Client: The target is a globin from a Halobacteriovoraceae bacterium.

Target sequence: MKEALKRLFKPKKPVNLYLMLGEEQGIKKLVNDFYTQMENDPKARECLLVHELDEGRVTQEAKDKLFYFLSGWLGGPNLFVQKFGHPMMRKRHLHVKITEVEKKQWLYCMQHALDKTKLKKSQKQQMLNSFTALAMRIQNH

Starting minibinder: MKLKESDYKLTEEELDALDDFFIRYQMAAMKAGDKDLYNYTTSIKMATSIALQPDGPYSIEERAEVVKNFREIRAELEAENQ

Folding the sequences together gives this model.
């Protein structure tokens, strides 16, 4: 089982972004700060508007789903798979237009959320590299 | 020098196949209660995704190695299903 994974890639140093960010509580804070930025900043309006909104705010259900997904994406428990099965992130977004604009605004909000952490600059860049890889998978236009 | 873009960049179809590859391992680990395999799979998935992006921290040669290894693994799995 592990032999195919070892053949695919052997990272030079262990990278566990979930632990780096402070595990469950760290990711919950990141998600909350991320959506607070998106909800309040006109520079993220296009990205905000692809979400279902309740009185101008992203629903708690959507915030919870991002938390579940990011836990697994960053190297922690894959709570999304545990609750909902295969995420199919690209397929889940096919019915929503996600362009370079929405991608850039998404990453803009994530940068702001990371700036509110105690992470070092190099750690923030590692986090952004991971989130950029995710955002590139979701962009469909 | 000798590397073409197709040697270090997966197609979109191949990226979907890579996602499916990782999810299969994660689901098998969950079914078996194998927390170590689950965590290892998640660690490799994250490192691979970072390595394959254009401005990431890994060299073009390291990216090409990942692409080559995935294509070989995928071809072996497809041959086993015939």
């Amino acid at each position: 089982m592990k032999e195919a994974l070892k053949r695919l890639f052997k990272p030079k140093k262990p990278v566990n972004l979930y632990l780096m960010l402070g595990e469950e509580q760290g990711i919950k804070k990141l998600v909350n700060d991320f959506y607070t930025q998106m909800e309040n900043d006109p520079k993220a309006r296009e990205c905000l508007l692809v979400h279902e909104l309740d009185e101008g705010r992203v629903t708690q259900e959507a915030k919870d789903k991002l938390f579940y997904f990011l836990s697994g994406w960053l190297g922690g428990p894959n709570l999304f798979v545990q609750k909902f099965g295969h995420p199919m992130m690209r397929k889940r977004h096919l019915h929503v237009k996600i362009t370079e604009v929405e991608k850039k605004q998404w990453l803009y909000c994530m940068q702001h959320a990371l700036d509110k952490t105690k992470l070092k600059k190099s750690q923030k860049q590692q986090m952004l590299n991971s989130f950029t890889a995710l955002a590139m998978r979701i962009q469909n236009h | 020098m000798k590397l073409k873009e197709s040697d270090y960049k997966l197609t979109e179809e191949e990226l979907d196949a890579l996602d499916d590859f990782f999810i299969r391992y994660q689901m098998a680990a969950m079914k078996a209660g194998d927390k170590d395999l689950y965590n290892y799979t998640t660690s490799i998935k994250m490192a691979t995704s970072i390595a394959l992006q254009p401005d990431g921290p890994y060299s073009i040669e390291e990216r090409a190695e990942v692409v080559k290894n995935f294509r070989e693994i995928r071809a072996e799995l497809e041959a086993e299903n015939q």

Consultant: Every structure and change in binding discussed here is a computational prediction, not an experimental observation.

Client: What does I23S/Y25L/Y38W/K45I do to the binder?

Consultant: This variant is computed to be unfavorable. Neither it nor the starting design has a reliable placement on the target, so contacts cannot explain the result or single out a substitution. The starting design remains the template, meaning the best design so far, on which each new variant is built.

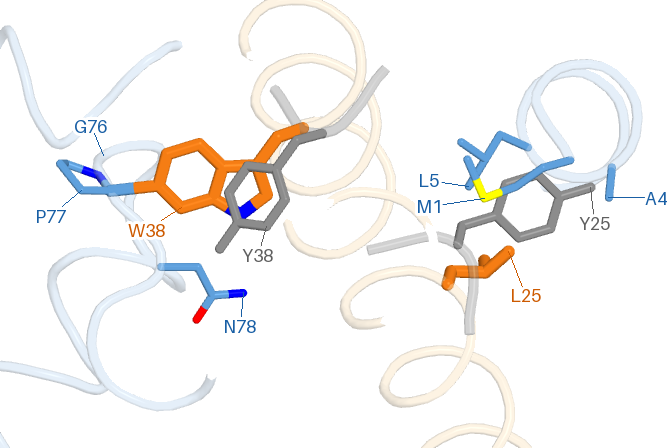
Binder substitutions Y38W and Y25L with target M1, A4, L5, G76, P77 and N78, showing old side chains in gray, new ones in orange and target residues in blue. Here and below, any dashes link polar atoms that lie close in one sampled model; the text goes by what most predictions agree on, which may be fewer bonds.

Client: What about E76H, in the third helix?

Consultant: It is computed to be neutral. Trading the acid for histidine leaves the binding mode unresolved, and E76 stays.

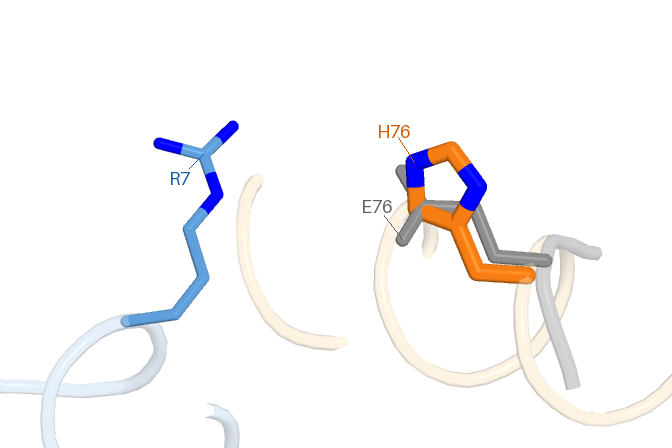
Binder substitution E76H with target R7.

Client: And Q53S?

Consultant: Again, the computed effect is neutral. With either glutamine or the shorter serine in this loop, the binder's placement is too uncertain to interpret. The template is unchanged.

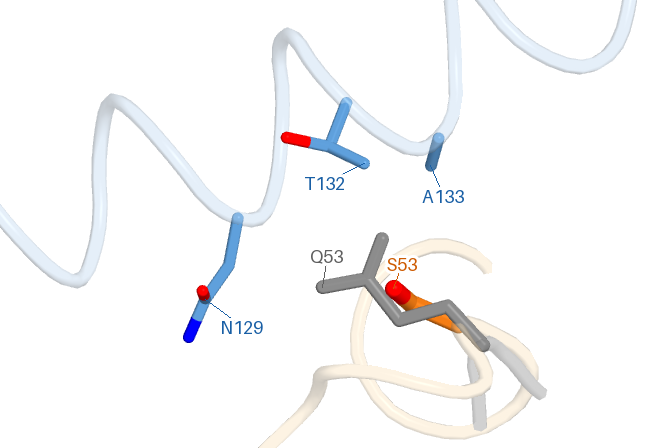
Binder substitution Q53S with target N129, T132 and A133.

Client: How does V66I fare?

Consultant: It is computed to make little difference. An extra methylene in the third helix does not settle how the binder docks, so valine is retained.

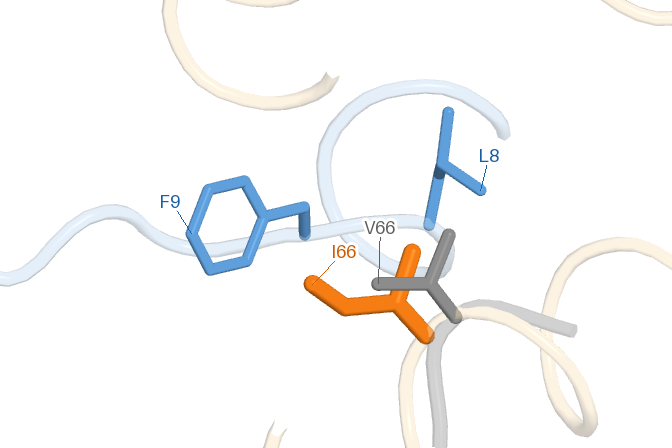
Binder substitution V66I with target L8 and F9.

Client: What happens with L15F, in the first helix?

Consultant: The variant is computed to be neutral and is set aside. An aromatic ring replaces a branched side chain, but there is still no dependable interface to examine.

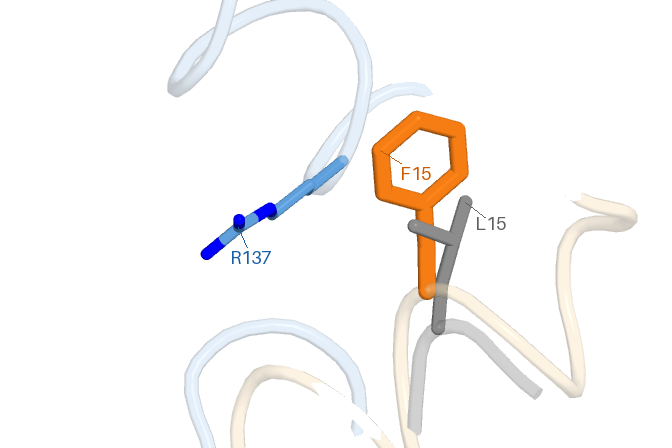
Binder substitution L15F with target R137.

Client: And Q26F/E72K?

Consultant: This pair is computed to be favorable and becomes the template. The binder now has a credible placement, although F26 in the first helix only grazes target N78, and K72 in the third only brushes target R7. One substitution adds hydrophobic surface and the other reverses a charge, but such faint contacts do not explain the gain or show which matters.

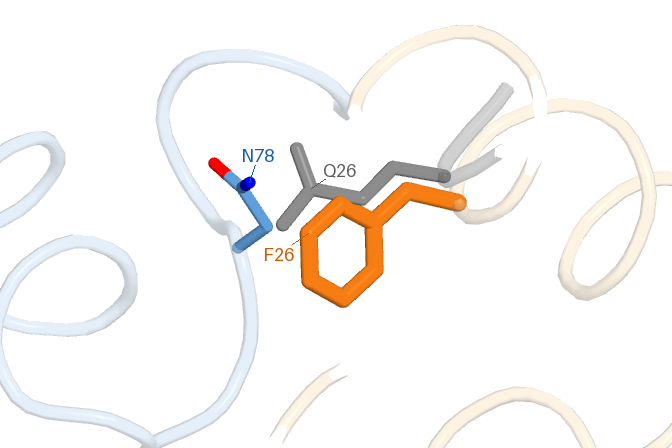
Binder substitution Q26F with target N78.

Client: What comes of D16Y/Y58L?

Consultant: It is computed to be strongly unfavorable, so the template stands. There, D16 in the first helix forms salt bridges with target R90 and R137, while the loop residue Y58 rests against target F9. The variant no longer docks reliably. Tyrosine cannot supply the charge that suits those arginines, and leucine gives up a ring beside a phenylalanine; either loss could be responsible.

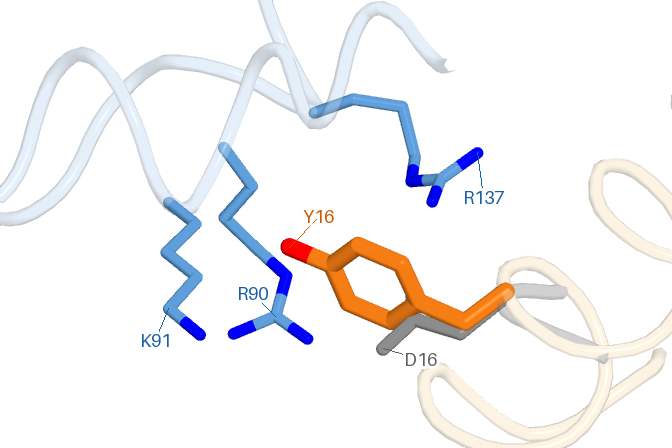
Binder substitution D16Y with target R90, K91 and R137, the variant superimposed on the template's pose.

Client: How about E12Q/F26M/A47E/I73L?

Consultant: The combination is computed to be unfavorable and is dropped. Binder E12 loses its salt bridges to target R90 and R137, with glutamine merely skimming R90, and M26 finds no lasting partner. In the second helix, E47 keeps alanine's contact with target F9 but loses P11. In the third, L73 keeps target A4 but loses R7 and L8.

Elsewhere, new contacts such as binder A28 against target M1 come with losses, including the bridge from binder D16 to target R137. Poorer charge pairing and an acid beside a nonpolar patch are plausible causes, though neither is isolated.

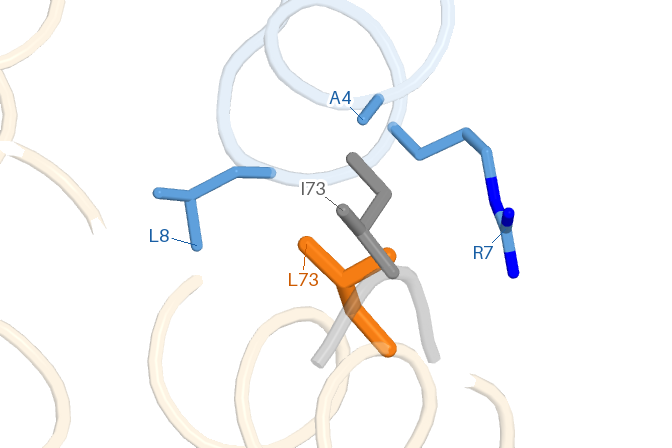
Binder substitution I73L with target A4, R7 and L8.

Client: What does K45R do?

Consultant: It is computed to be favorable, and R45 joins the template. Lysine at this second-helix position hydrogen-bonds to the backbone of target W73. Arginine bonds to the backbone of both G72 and W73 and also lies against W73. Its flat guanidinium group can donate hydrogen bonds in several directions while providing a packing surface, which probably outweighs the contact lost between binder Y38 and target P77.

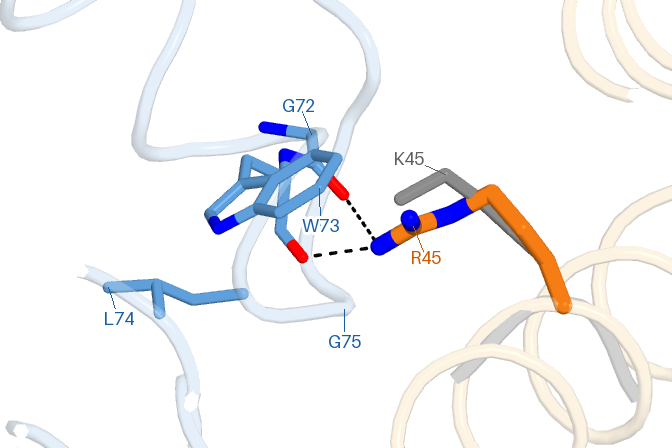
Binder substitution K45R with target G72, W73, L74 and G75.

Client: And E12D/I50D/A51Y/Y58S?

Consultant: Together they are computed to be strongly unfavorable, and none is kept. In the template, E12 now only grazes target R90 and R137, I50 sits against target V15, and A51 and Y58 both meet target F9. The variant has no trustworthy placement. A charge at 50, extra bulk at 51 or the missing ring at 58 could each spoil this hydrophobic fit.

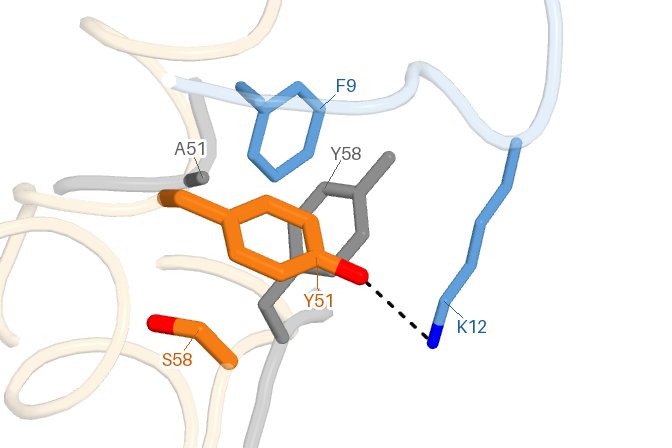
Binder substitutions A51Y and Y58S with target F9 and K12.

Client: What is the prediction for Y25L/Y40Q/A47V/Q53H?

Consultant: This set is also computed to be strongly unfavorable, leaving the template as it is. Binder Y25 covers target M1 and L5 and hydrogen-bonds to the M1 backbone, while binder Y40 lies across target K2, L5 and K6. Binder A47 meets target F9 and P11, and binder Q53 meets target N129. After the substitutions, no convincing docking remains. Removing both rings from the target's N-terminal helix may be the cause, but crowding at 47 or the histidine could contribute.

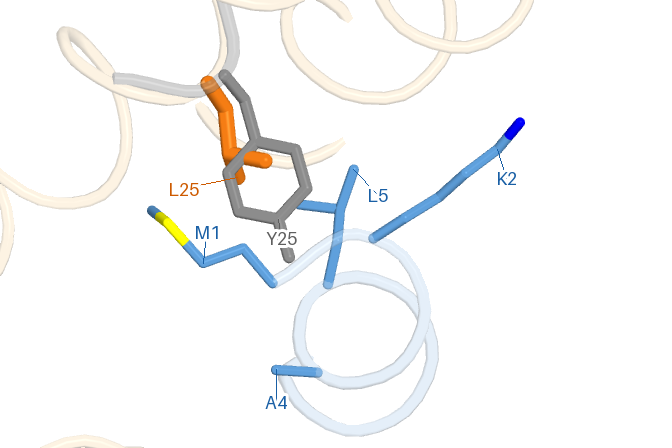
Binder substitution Y25L with target M1, K2, A4 and L5.

Client: What about I23E/M30Y/I50L/E62D?

Consultant: This variant is computed to be favorable, and all four substitutions enter the template. In the first helix, I23 rests on target H86 and P87, whereas E23 both touches and hydrogen-bonds to H86. Nearby, M30 contacts target V81 and Q82, while Y30 spreads over V81, G85 and H86. Leucine at 50 keeps target V15 and adds L17. At 62, a salt bridge to target K12 gives way to contact with F9.

Elsewhere, binder F26 reaches target H86, binder M27 moves from target V81 to M88, and binder D16 loses its bridge to target R90. A better fit around the histidine, which suits both rings and hydrogen-bond partners, is a reasonable inference, but the credit belongs to the set.

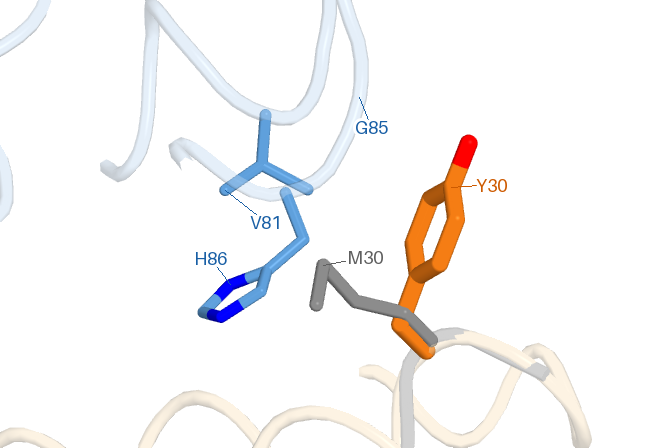
Binder substitution M30Y with target V81, G85 and H86, the earlier binder superimposed on the variant's pose.

Client: How does M46I turn out?

Consultant: It is computed to be favorable and is carried forward. Methionine in the second helix touches target N16, L17, L74 and G75; isoleucine touches only the leucines. A compact, less flexible side chain may suit that hydrophobic spot better. Binder Y58 also gains a hydrogen bond to the backbone of target K13, while binder L50 loses target L17, so the benefit may be partly indirect.

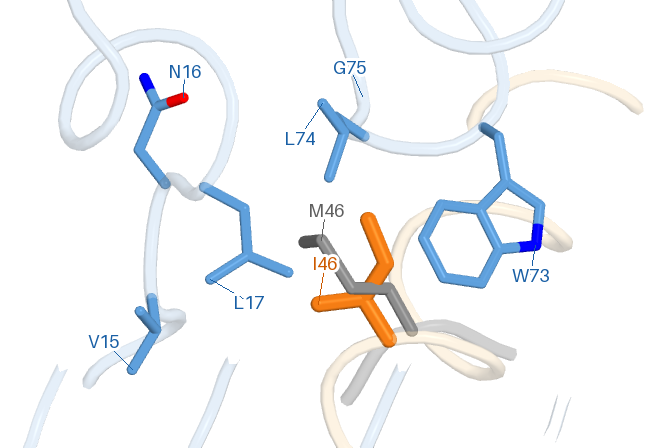
Binder substitution M46I with target V15, N16, L17, W73, L74 and G75.

Client: And D55N?

Consultant: The computed outcome is neutral, and D55 stays. As an acid or an amide, this loop residue hardly reaches target Q126, so its charge seems to matter little.

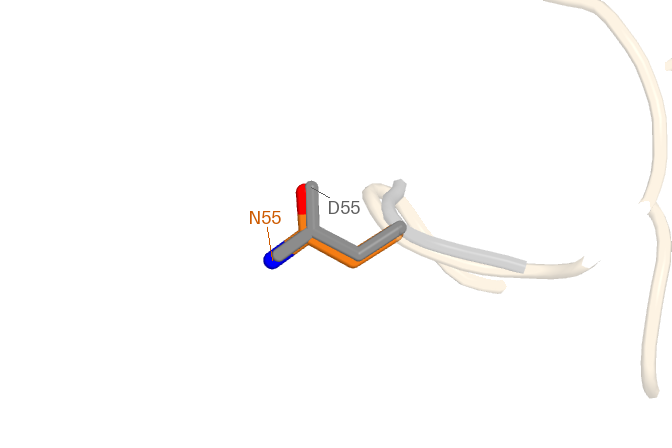
Binder substitution D55N, with no target residue near enough to show.

Client: What happens with R45E?

Consultant: That reversal is computed to be strongly unfavorable. Arginine nestles against target W73 and hydrogen-bonds to its backbone, but with glutamate the whole binder's placement becomes uncertain. A carboxylate cannot donate hydrogen bonds to backbone carbonyls as lysine and arginine can, which suggests the site needs a positively charged donor. The template keeps R45.

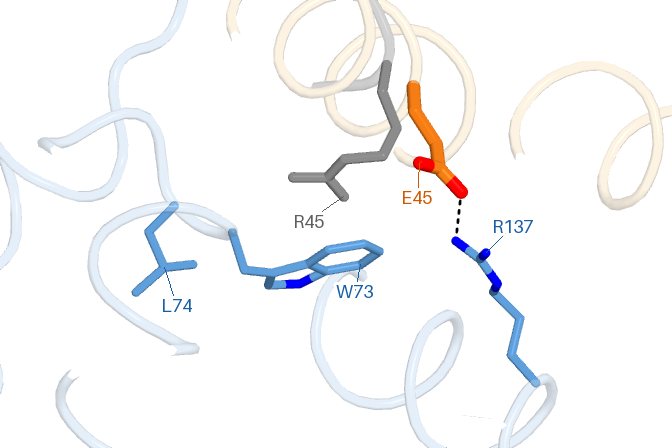
Binder substitution R45E with target W73, L74 and R137.

Client: What about T48V, in the same helix?

Consultant: It is computed to be neutral and is not adopted. Threonine only skims target L8 and F9, while valine sits snugly against them. The added hydrophobic contact looks suitable but brings no clear predicted gain.

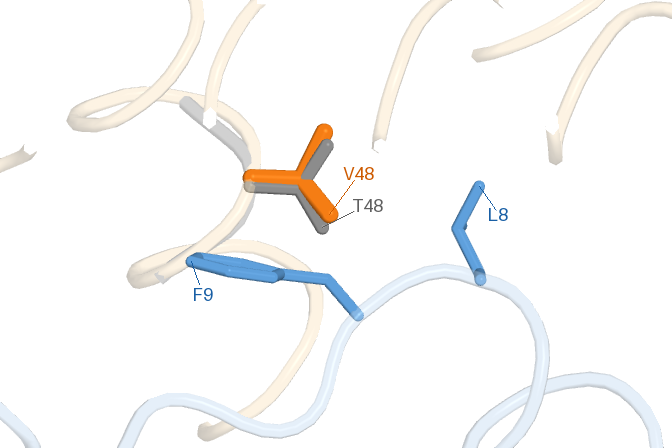
Binder substitution T48V with target L8 and F9.

Client: And M27I?

Consultant: This too is computed to change little, so methionine remains. It contacts target H86 and M88, whereas isoleucine reaches only M88. The histidine contact may be dispensable here because neighboring binder residues also cover it.

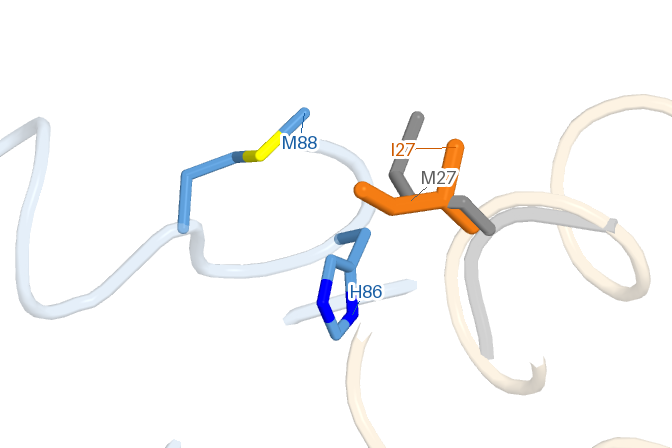
Binder substitution M27I with target H86 and M88.

Client: How does Y38I/V66L fare?

Consultant: The pair is computed to be unfavorable and is left out. Y38 in the second helix lies against target N78, V81 and H86 and hydrogen-bonds to H86; isoleucine, lacking the ring and hydroxyl, scarcely reaches N78. Leucine at 66 keeps valine's contact with target F9 and adds L8. Binder F26 gains target V81, but other contacts go, including the bond from binder Y58 to the target V15 backbone. Losing the tyrosine is the likelier cause, although no variant isolates it.

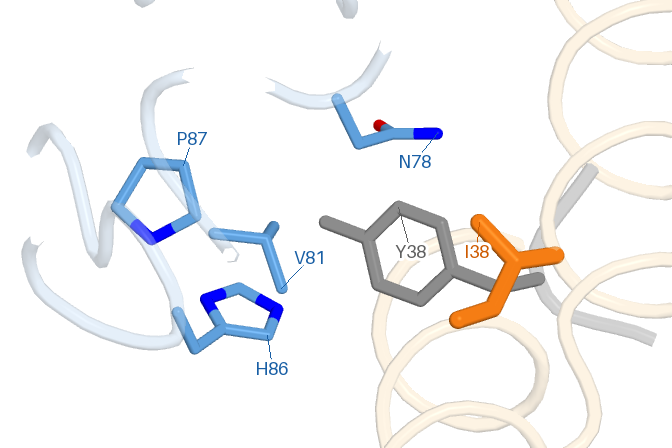
Binder substitution Y38I with target N78, V81, H86 and P87.

Client: Which design is best overall?

Consultant: The template carrying I23E/Q26F/M30Y/K45R/M46I/I50L/E62D/E72K, which is computed to be far more favorable than the start and has a confidently predicted interface.

Its sequence is: MKLKESDYKLTEEELDALDDFFERYFMAAYKAGDKDLYNYTTSIRIATSLALQPDGPYSIEDRAEVVKNFRKIRAELEAENQ

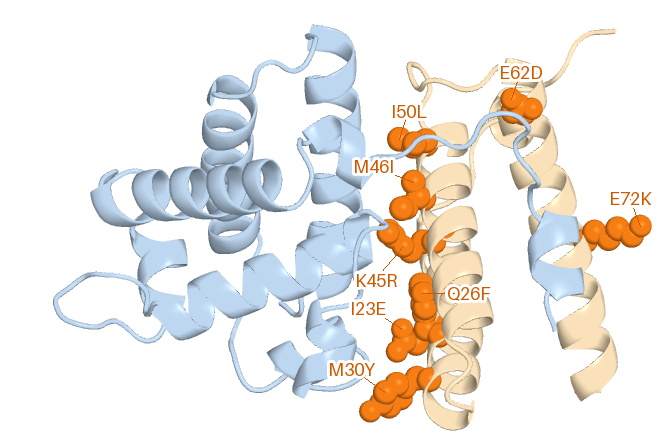
The whole final complex, with the target in pale blue, the binder in pale orange and side chains that differ from the start as orange spheres.

Client: So what does this target want from a binder?

Consultant: The clearest preferences come from single substitutions. The predictions favor arginine at binder position 45, donating a hydrogen bond to the target W73 backbone, and a compact, branched hydrophobe at 46, against target L17 and L74.

The rest is inferred from grouped substitutions and modelled contacts. The predictions favor broad nonpolar cover of the target's N-terminal helix, especially L5 and L8, supplied by binder F21, F22, Y25, Y40 and I73. Target F9, P11 and V15 are matched by small binder residues at 47 and 51, an aliphatic one at 50 and tyrosine at 58. Around target H86, the favored arrangement has binder rings at 26, 30 and 38, with hydrogen bonds from E23 and Y38. An acid at binder position 16 pairs with target R90 and R137.

Above all, the predictions argue against an acid at 45. Less certainly, they disfavor acids at 47 or 50, bulk at 51, and removing the binder's D16 or its tyrosines at 25, 38, 40 and 58.